Researcher: The target is a polyhydroxyalkanoic acid system protein from Gammaproteobacteria: MATVDITREHSLGKEKAKEQAQLMADKLAQKLDAKCAWEGDVLTFKRSGADGAVHVSDSDVRVVVKLGMMLTPMAGMVKGEIDKALQKYLA

The starting nanobody, numbered sequentially along its chain, is: EVQLVESGGGLVQPGGSLRLSCAASGFFMFLFFHSWVRQAPGKGLEWIGRIDPAGQTDYNPSLKSLVTISRDNSKNTLYLQMNSLRAEDTATYYCARALEPSEDYIEALDIWGQGTTVTVSS

Computed backbone of the complex, before any changes:
Amino acid sequence: MATVDITREHSLGKEKAKEQAQLMADKLAQKLDAKCAWEGDVLTFKRSGADGAVHVSDSDVRVVVKLGMMLTPMAGMVKGEIDKALQKYLA
Amino acid sequence: EVQLVESGGGLVQPGGSLRLSCAASGFFMFLFFHSWVRQAPGKGLEWIGRIDPAGQTDYNPSLKSLVTISRDNSKNTLYLQMNSLRAEDTATYYCARALEPSEDYIEALDIWGQGTTVTVSS
């Protein structure tokens, strides 16, 4: 089991950052075949073999993804795609 | 949109080789299982092989010596290399996706391409 844990700073403020996180999540949920839901300032997503959370604050966003055994070898590629998405939506 | 599109089919002589491609759009191939399946005219579906997210392959034992499945993650594309082709390999070849492994290699497939036709004939 592998964990991908990435934090990116932003100057959007929490409400705008949550809007951007929702847009990012809509796109990634399709690409991952995952279901998403908000619990306060945390956007959770889940699919077979992966669970994740996007923690939104006033000044940063932290993405944590836990990969099961079947997806653990792909942790590096998952990190790369998350980095790209964060750059696109939180730049 | 989630889509798989096969290409590379056509006419090939017996004993020849052919490489089929399957381009994925709308999802990341490396997060799923993918299979090649074929259907000869008037016949049922025959599973050829599967590649898992890590790149490990599993093949139909009757075809194992003739086929190789590979994936290029940077192109989001799956390949089927076929060698020593015979008339009986004439079929429509499909690529397909599954979220999870299954003992029934075909039942688990949720997204299918439209297929590409291979004809092996003199």

Modeller: All structures and effects here are computed predictions, and none is confirmed by experiment.

Researcher: What happens with the nanobody's Phe32 to Leu in CDR1 and Leu99 to Tyr in CDR3?

Modeller: The pair is predicted to diminish binding sharply. Originally, Phe32 rests against target Asp33 and Leu99 against target Ser48, both loop residues. The variant has no reliable placement on the target, so the starting design remains the template, the best so far.

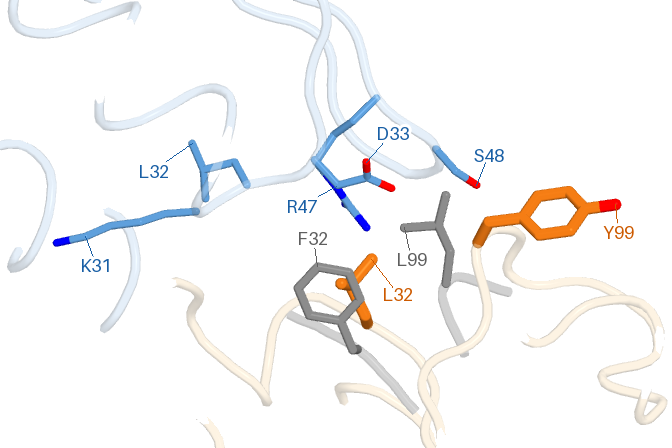
Binder Phe32 to Leu and Leu99 to Tyr, with old side chains gray, new ones orange and target residues, including Asp33, Arg47 and Ser48, blue. Dashes in these pictures mark polar contacts in a single prediction; the text counts only contacts that most of the models share.

Researcher: And Leu99 to Phe alone?

Modeller: The predicted effect is about neutral. The ring keeps leucine's contact with target Ser48 and also reaches Asp33 and Arg47, but the wider contact brings no clear gain. The template stays.

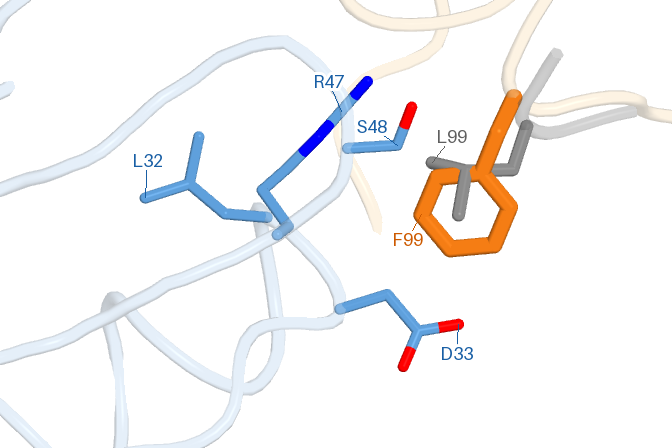
Binder Leu99 to Phe beside target Asp33, Arg47 and Ser48.

Researcher: What about Pro53 to Trp in CDR2 with Glu100 to Tyr in CDR3?

Modeller: This variant is expected to be a much weaker binder. Pro53 lies against target Leu71, while Glu100 only grazes target Ser48. Two bulky rings may be hard to accommodate, but no dependable bound structure emerges to show it.

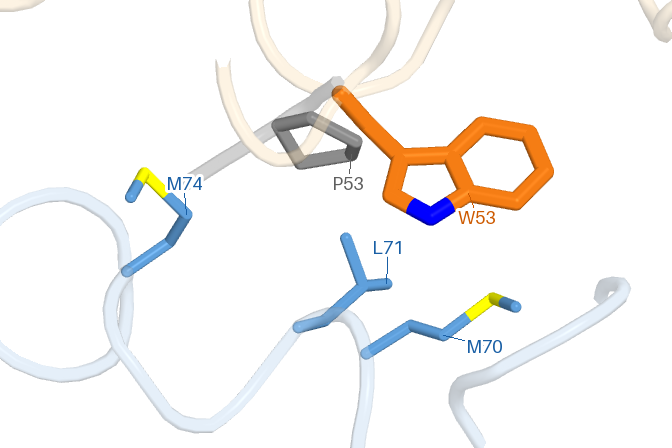
Binder Pro53 to Trp near target Met70, Leu71 and Met74.

Researcher: How do Phe27 to Trp and Phe30 to Trp fare in CDR1?

Modeller: They are predicted to boost binding, and both enter the template. Either ring at position 27 touches target Lys31. Trp30 keeps the contacts with target Met74, Met77 and Glu81 and adds Val78, while binder Pro101 gains target Met70. The larger ring plausibly covers this mostly hydrophobic patch better, though neither edit is isolated.

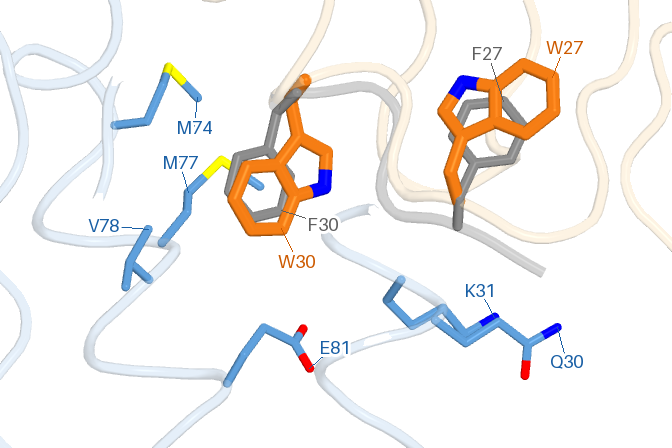
Binder Phe27 to Trp and Phe30 to Trp with target Lys31, Met74, Met77, Val78 and Glu81.

Researcher: What does Phe32 to Tyr do?

Modeller: Its predicted effect is strongly negative. Phe32 sits against target Asp33, whereas the tyrosine variant finds no convincing fit. Only a hydroxyl is added, suggesting little tolerance there for extra length or polarity.

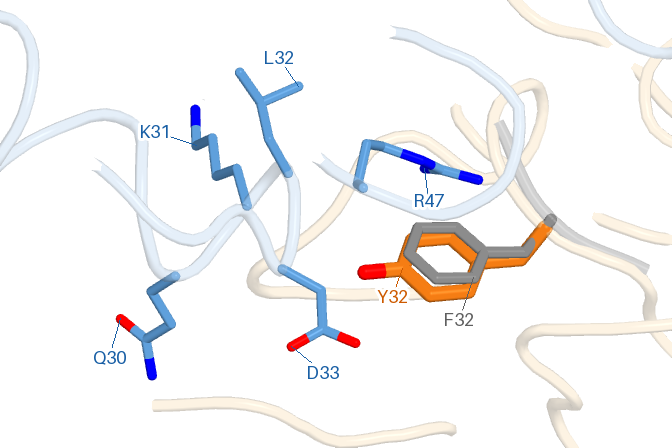
Binder Phe32 to Tyr beside target Leu32, Asp33 and Arg47.

Researcher: And Gly26 to Phe in CDR1 with Ala54 to Ser in CDR2?

Modeller: Together they are predicted to diminish binding greatly. Gly26 skims target Gln30 and Lys31, and Ala54 meets target Pro73. The new contacts are uncertain; losing glycine's flexibility or placing a hydroxyl beside proline's nonpolar ring could each be costly.

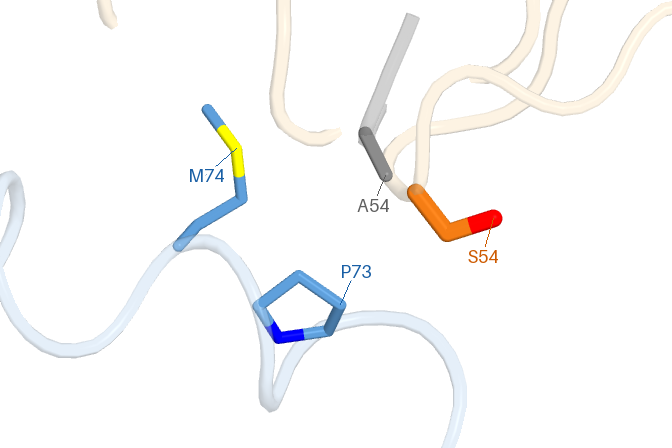
Binder Ala54 to Ser near target Pro73 and Met74.

Researcher: What about Ala54 to Met with Glu100 to Met?

Modeller: A weaker binder is expected. Position 54 still touches target Pro73. In this template Glu100 hydrogen-bonds to target Ser48, whereas Met100 simply lies against Ser48 and Met70. Losing that bond may outweigh the added packing, although Met54 could share the blame.

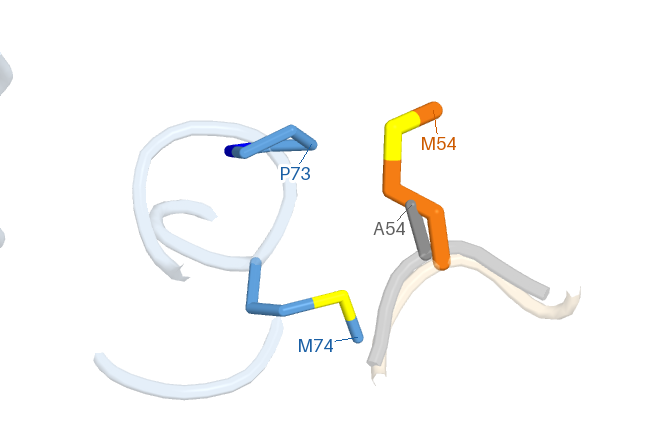
Binder Ala54 to Met near target Pro73 and Met74.

Researcher: How about Trp30 to Leu, plus Pro101 to Leu in CDR3?

Modeller: The predicted effect is heavily negative. Trp30 covers the patch around target Met77 and Pro101 touches target Met70, but the variant cannot be placed with confidence. A smaller side chain at 30 and a looser CDR3 are both possible causes.

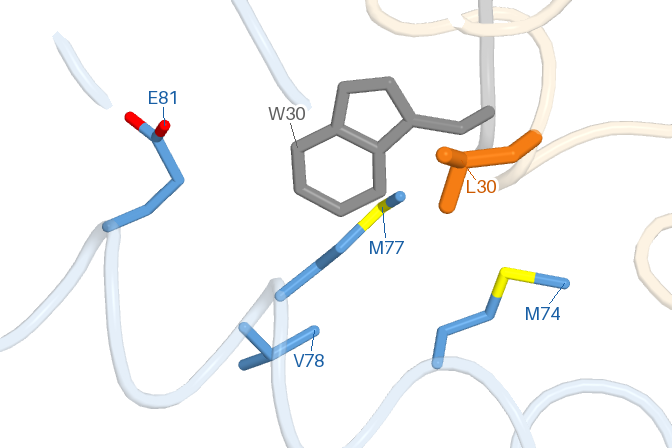
Binder Trp30 to Leu with target Met74, Met77, Val78 and Glu81.

Researcher: What follows from Leu31 to Ile in CDR1?

Modeller: It is predicted to diminish binding severely. Leu31 nestles against target Leu32 and Leu71, and its backbone hydrogen-bonds to target Arg47. Isoleucine yields no trustworthy complex. It is similarly hydrophobic but branches nearer the backbone, so shape probably matters here.

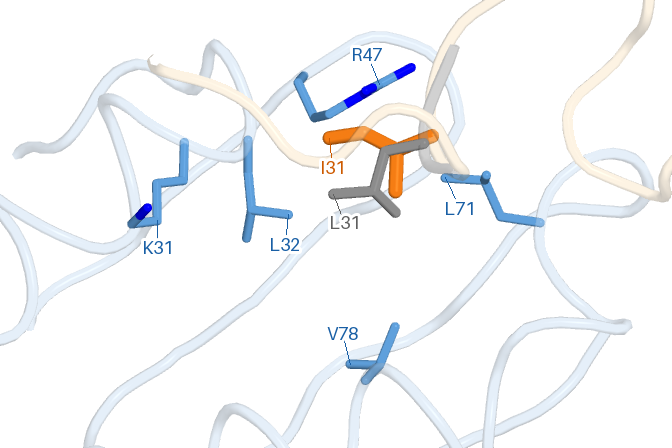
Binder Leu31 to Ile among target Leu32, Arg47 and Leu71.

Researcher: And Leu99 to Phe on the current template?

Modeller: This variant is expected to be a stronger binder and becomes the template. Leucine touches target Ser48, while phenylalanine lies against Asp33 and Arg47, where a flat ring may suit arginine's planar end. The same edit is neutral before Trp27 and Trp30 arrive, a difference the contacts don't explain.

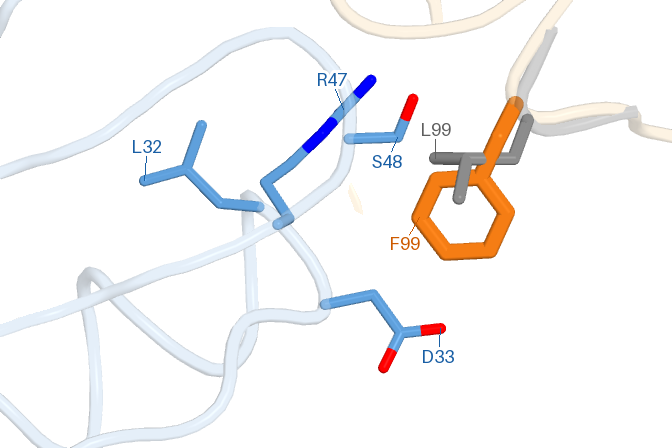
Binder Leu99 to Phe with target Leu32, Asp33, Arg47 and Ser48.

Researcher: What about Phe28 to Tyr and Trp30 to Val, both in CDR1?

Modeller: The predicted effect is markedly negative. Phe28 contacts target Lys31 and Glu81 and shares a backbone-to-backbone hydrogen bond with Lys31. The variant's placement is unresolved, but valine seems too small to span Trp30's patch.

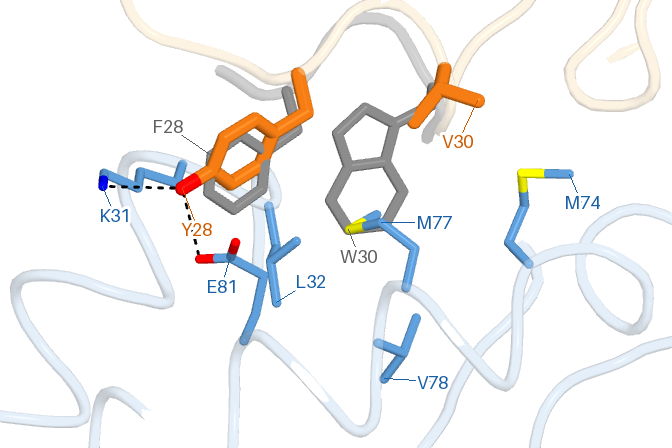
Binder Phe28 to Tyr and Trp30 to Val near target Lys31, Met74, Met77 and Glu81.

Researcher: How does Phe99 to Glu fare?

Modeller: A far weaker binder is expected. The ring against target Asp33 and Arg47 is gone, and no credible bound arrangement appears. Glutamate could in principle pair with the arginine, but lost packing and repulsion from the aspartate may dominate.

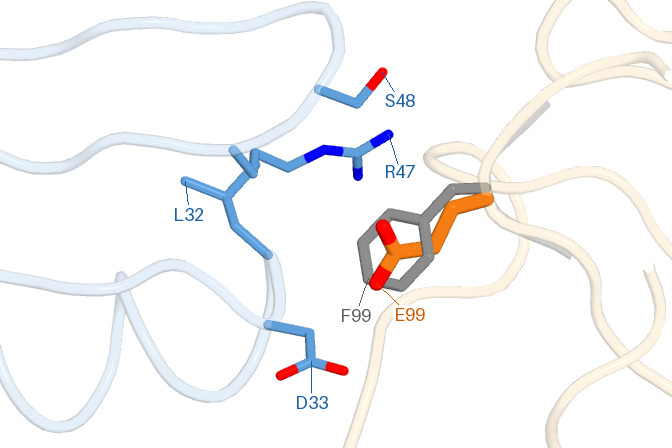
Binder Phe99 to Glu, laid onto the template's pose, beside target Asp33, Arg47 and Ser48.

Researcher: And Phe33 to Leu in CDR1 with Tyr105 to Pro in CDR3?

Modeller: The predicted effect is positive, so the template takes both. Leu33 touches target Met70 as phenylalanine does, and Met70 gains binder Pro53 while losing Pro101. Neither residue at 105 makes lasting contact with the target. Repacking around Met70 or a stiffer CDR3 might help, but the edits can't be separated.

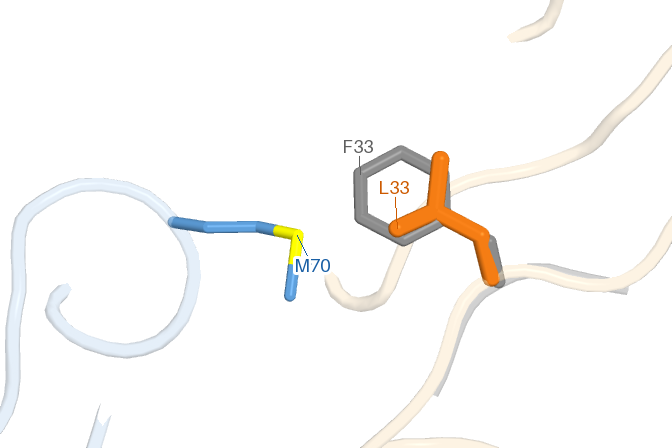
Binder Phe33 to Leu beside target Met70.

Researcher: What happens with Phe28 to Tyr and Phe32 to Leu?

Modeller: They are predicted to diminish binding substantially. In the template, Phe28 meets target Lys31 and Glu81, and Phe32 now spans target Leu32, Asp33 and Arg47. The variant settles into no clear position, leaving each edit's share unknown.

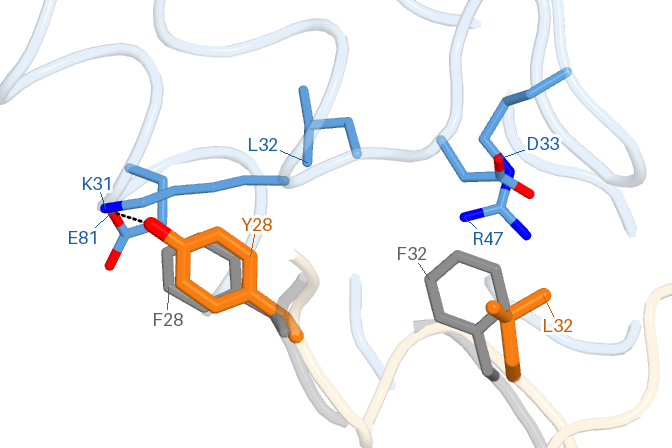
Binder Phe28 to Tyr and Phe32 to Leu with target Lys31, Asp33, Arg47 and Glu81.

Researcher: How about Trp30 to Phe, with Asp110 to Asn in CDR3?

Modeller: That is expected to be a weaker binder. Phe30 keeps target Met74 and Met77 but gives up Val78 and Glu81. Asn110 removes a negative charge near target Asp33 and forms no steady contact itself. Any relief from repulsion apparently fails to offset the smaller ring.

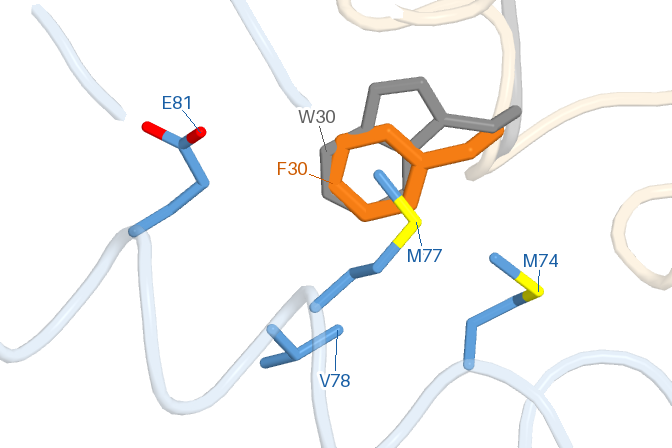
Binder Trp30 to Phe with target Met74, Met77, Val78 and Glu81.

Researcher: And Phe32 to Trp with Phe99 to Ile?

Modeller: The predicted effect is strongly negative. Trp32 retains target Asp33 and Arg47 but loses target Leu32. Phe99 in this template reaches target Asp33, Arg47 and Ser48, whereas Ile99 merely brushes Ser48, and binder Glu100 loses its hydrogen bond. Both phenylalanines seem to fit this shared site better.

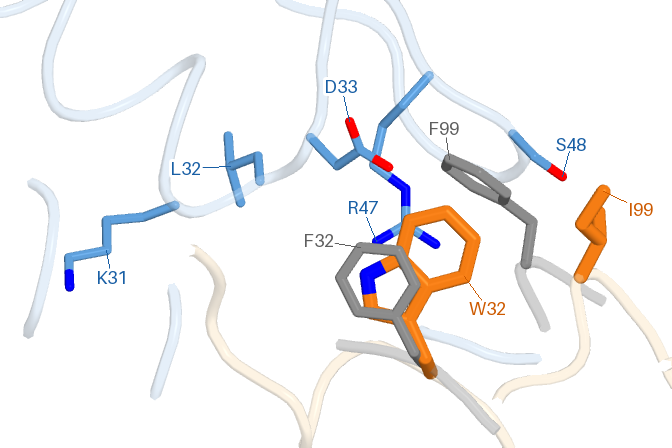
Binder Phe32 to Trp and Phe99 to Ile near target Leu32, Asp33, Arg47 and Ser48.

Researcher: What do Phe28 to Tyr and Trp30 to Val do on this template?

Modeller: Again they are predicted to diminish binding greatly. This time there is a structure to read: Tyr28 keeps phenylalanine's contacts, adding target Met77 and a hydrogen bond to Glu81. Val30, however, holds only target Met74, and binder Trp27 loses target Lys31. The lost aromatic packing probably outweighs the new bond.

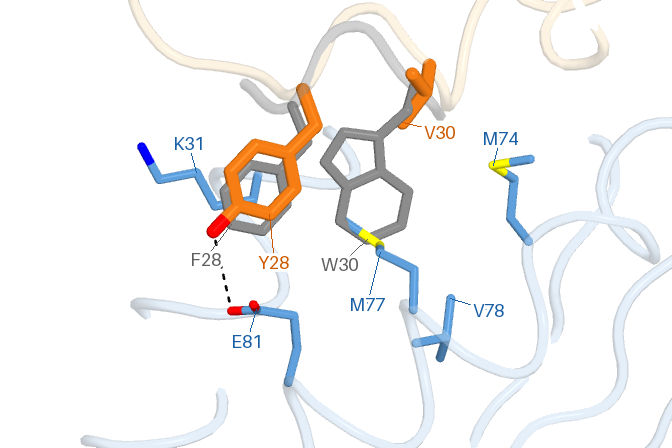
Binder Phe28 to Tyr and Trp30 to Val with target Lys31, Met74, Met77, Val78 and Glu81.

Researcher: What about Leu33 to Phe with Phe99 to Tyr?

Modeller: This variant is expected to be a much weaker binder. Binder position 33 still meets target Met70, but Tyr99 leaves target Asp33 and Arg47 and scarcely reaches Ser48. The hydrogen bond from binder Glu100 also disappears, so the added hydroxyl may unsettle this part of CDR3.

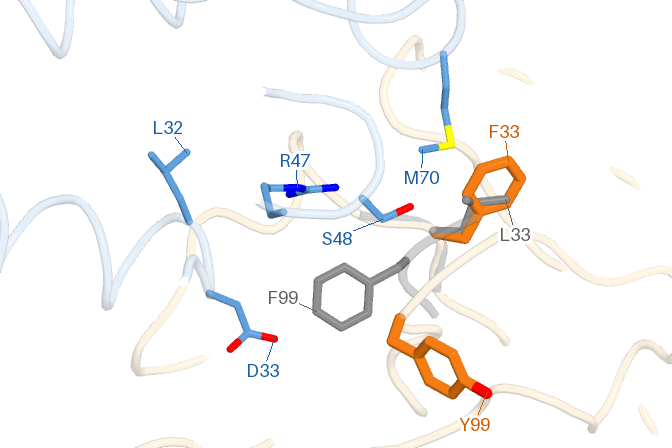
Binder Leu33 to Phe and Phe99 to Tyr near target Asp33, Arg47, Ser48 and Met70.

Researcher: And Ala54 to Glu with Phe99 to Tyr?

Modeller: The predicted effect is sharply negative. Glu54 stays against target Pro73, putting a charge by a nonpolar ring. Tyr99 keeps target Arg47, trades packing against Asp33 for a hydrogen bond, and loses Ser48. Every Tyr99 variant fares badly, which casts suspicion on the hydroxyl, though each carries another edit.

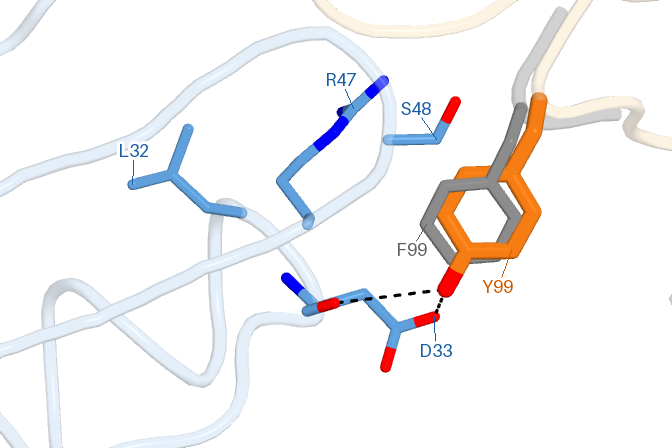
Binder Phe99 to Tyr beside target Asp33, Arg47 and Ser48.

Researcher: Which design is best overall?

Modeller: The template carrying Trp27, Trp30, Leu33, Phe99 and Pro105, which is expected to be a far stronger binder than the start: EVQLVESGGGLVQPGGSLRLSCAASGWFMWLFLHSWVRQAPGKGLEWIGRIDPAGQTDYNPSLKSLVTISRDNSKNTLYLQMNSLRAEDTATYYCARAFEPSEDPIEALDIWGQGTTVTVSS

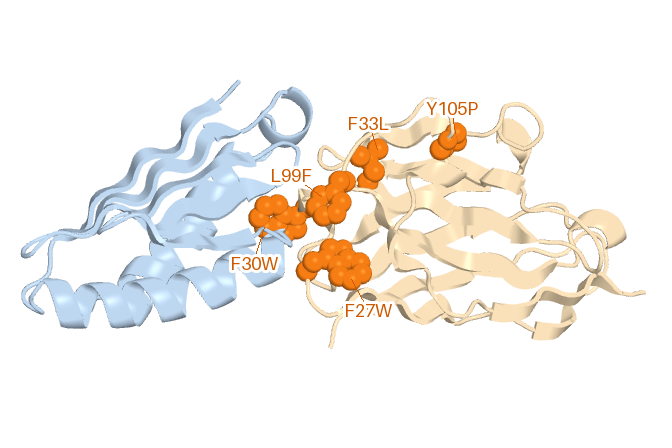
The whole final complex, with the target pale blue, the binder pale orange and side chains that differ from the start as orange spheres.

Researcher: What does this target want from a binder?

Modeller: The predictions favor an aromatic CDR1 against the target's helices: Trp27 and Phe28 at target Lys31, and a broad Trp30 across target Met74, Met77, Val78 and Glu81. Binder position 31 prefers leucine, against target Leu32, with its backbone bonded to target Arg47. Plain phenyl rings at binder positions 32 and 99 suit target Asp33 and Arg47, supported by a salt bridge from binder Arg97 to Asp33 and a hydrogen bond from binder Glu100 to target Ser48. The binder's modest, nonpolar Leu33, Pro53 and Ala54 cover the target's stretch from Met70 to Met74.

The predictions disfavor isoleucine at binder position 31, tyrosine at 32 and glutamate at 99. With less certainty, because those edits come paired, they also argue against smaller residues at 30, tyrosine at 99 and polar ones at 54.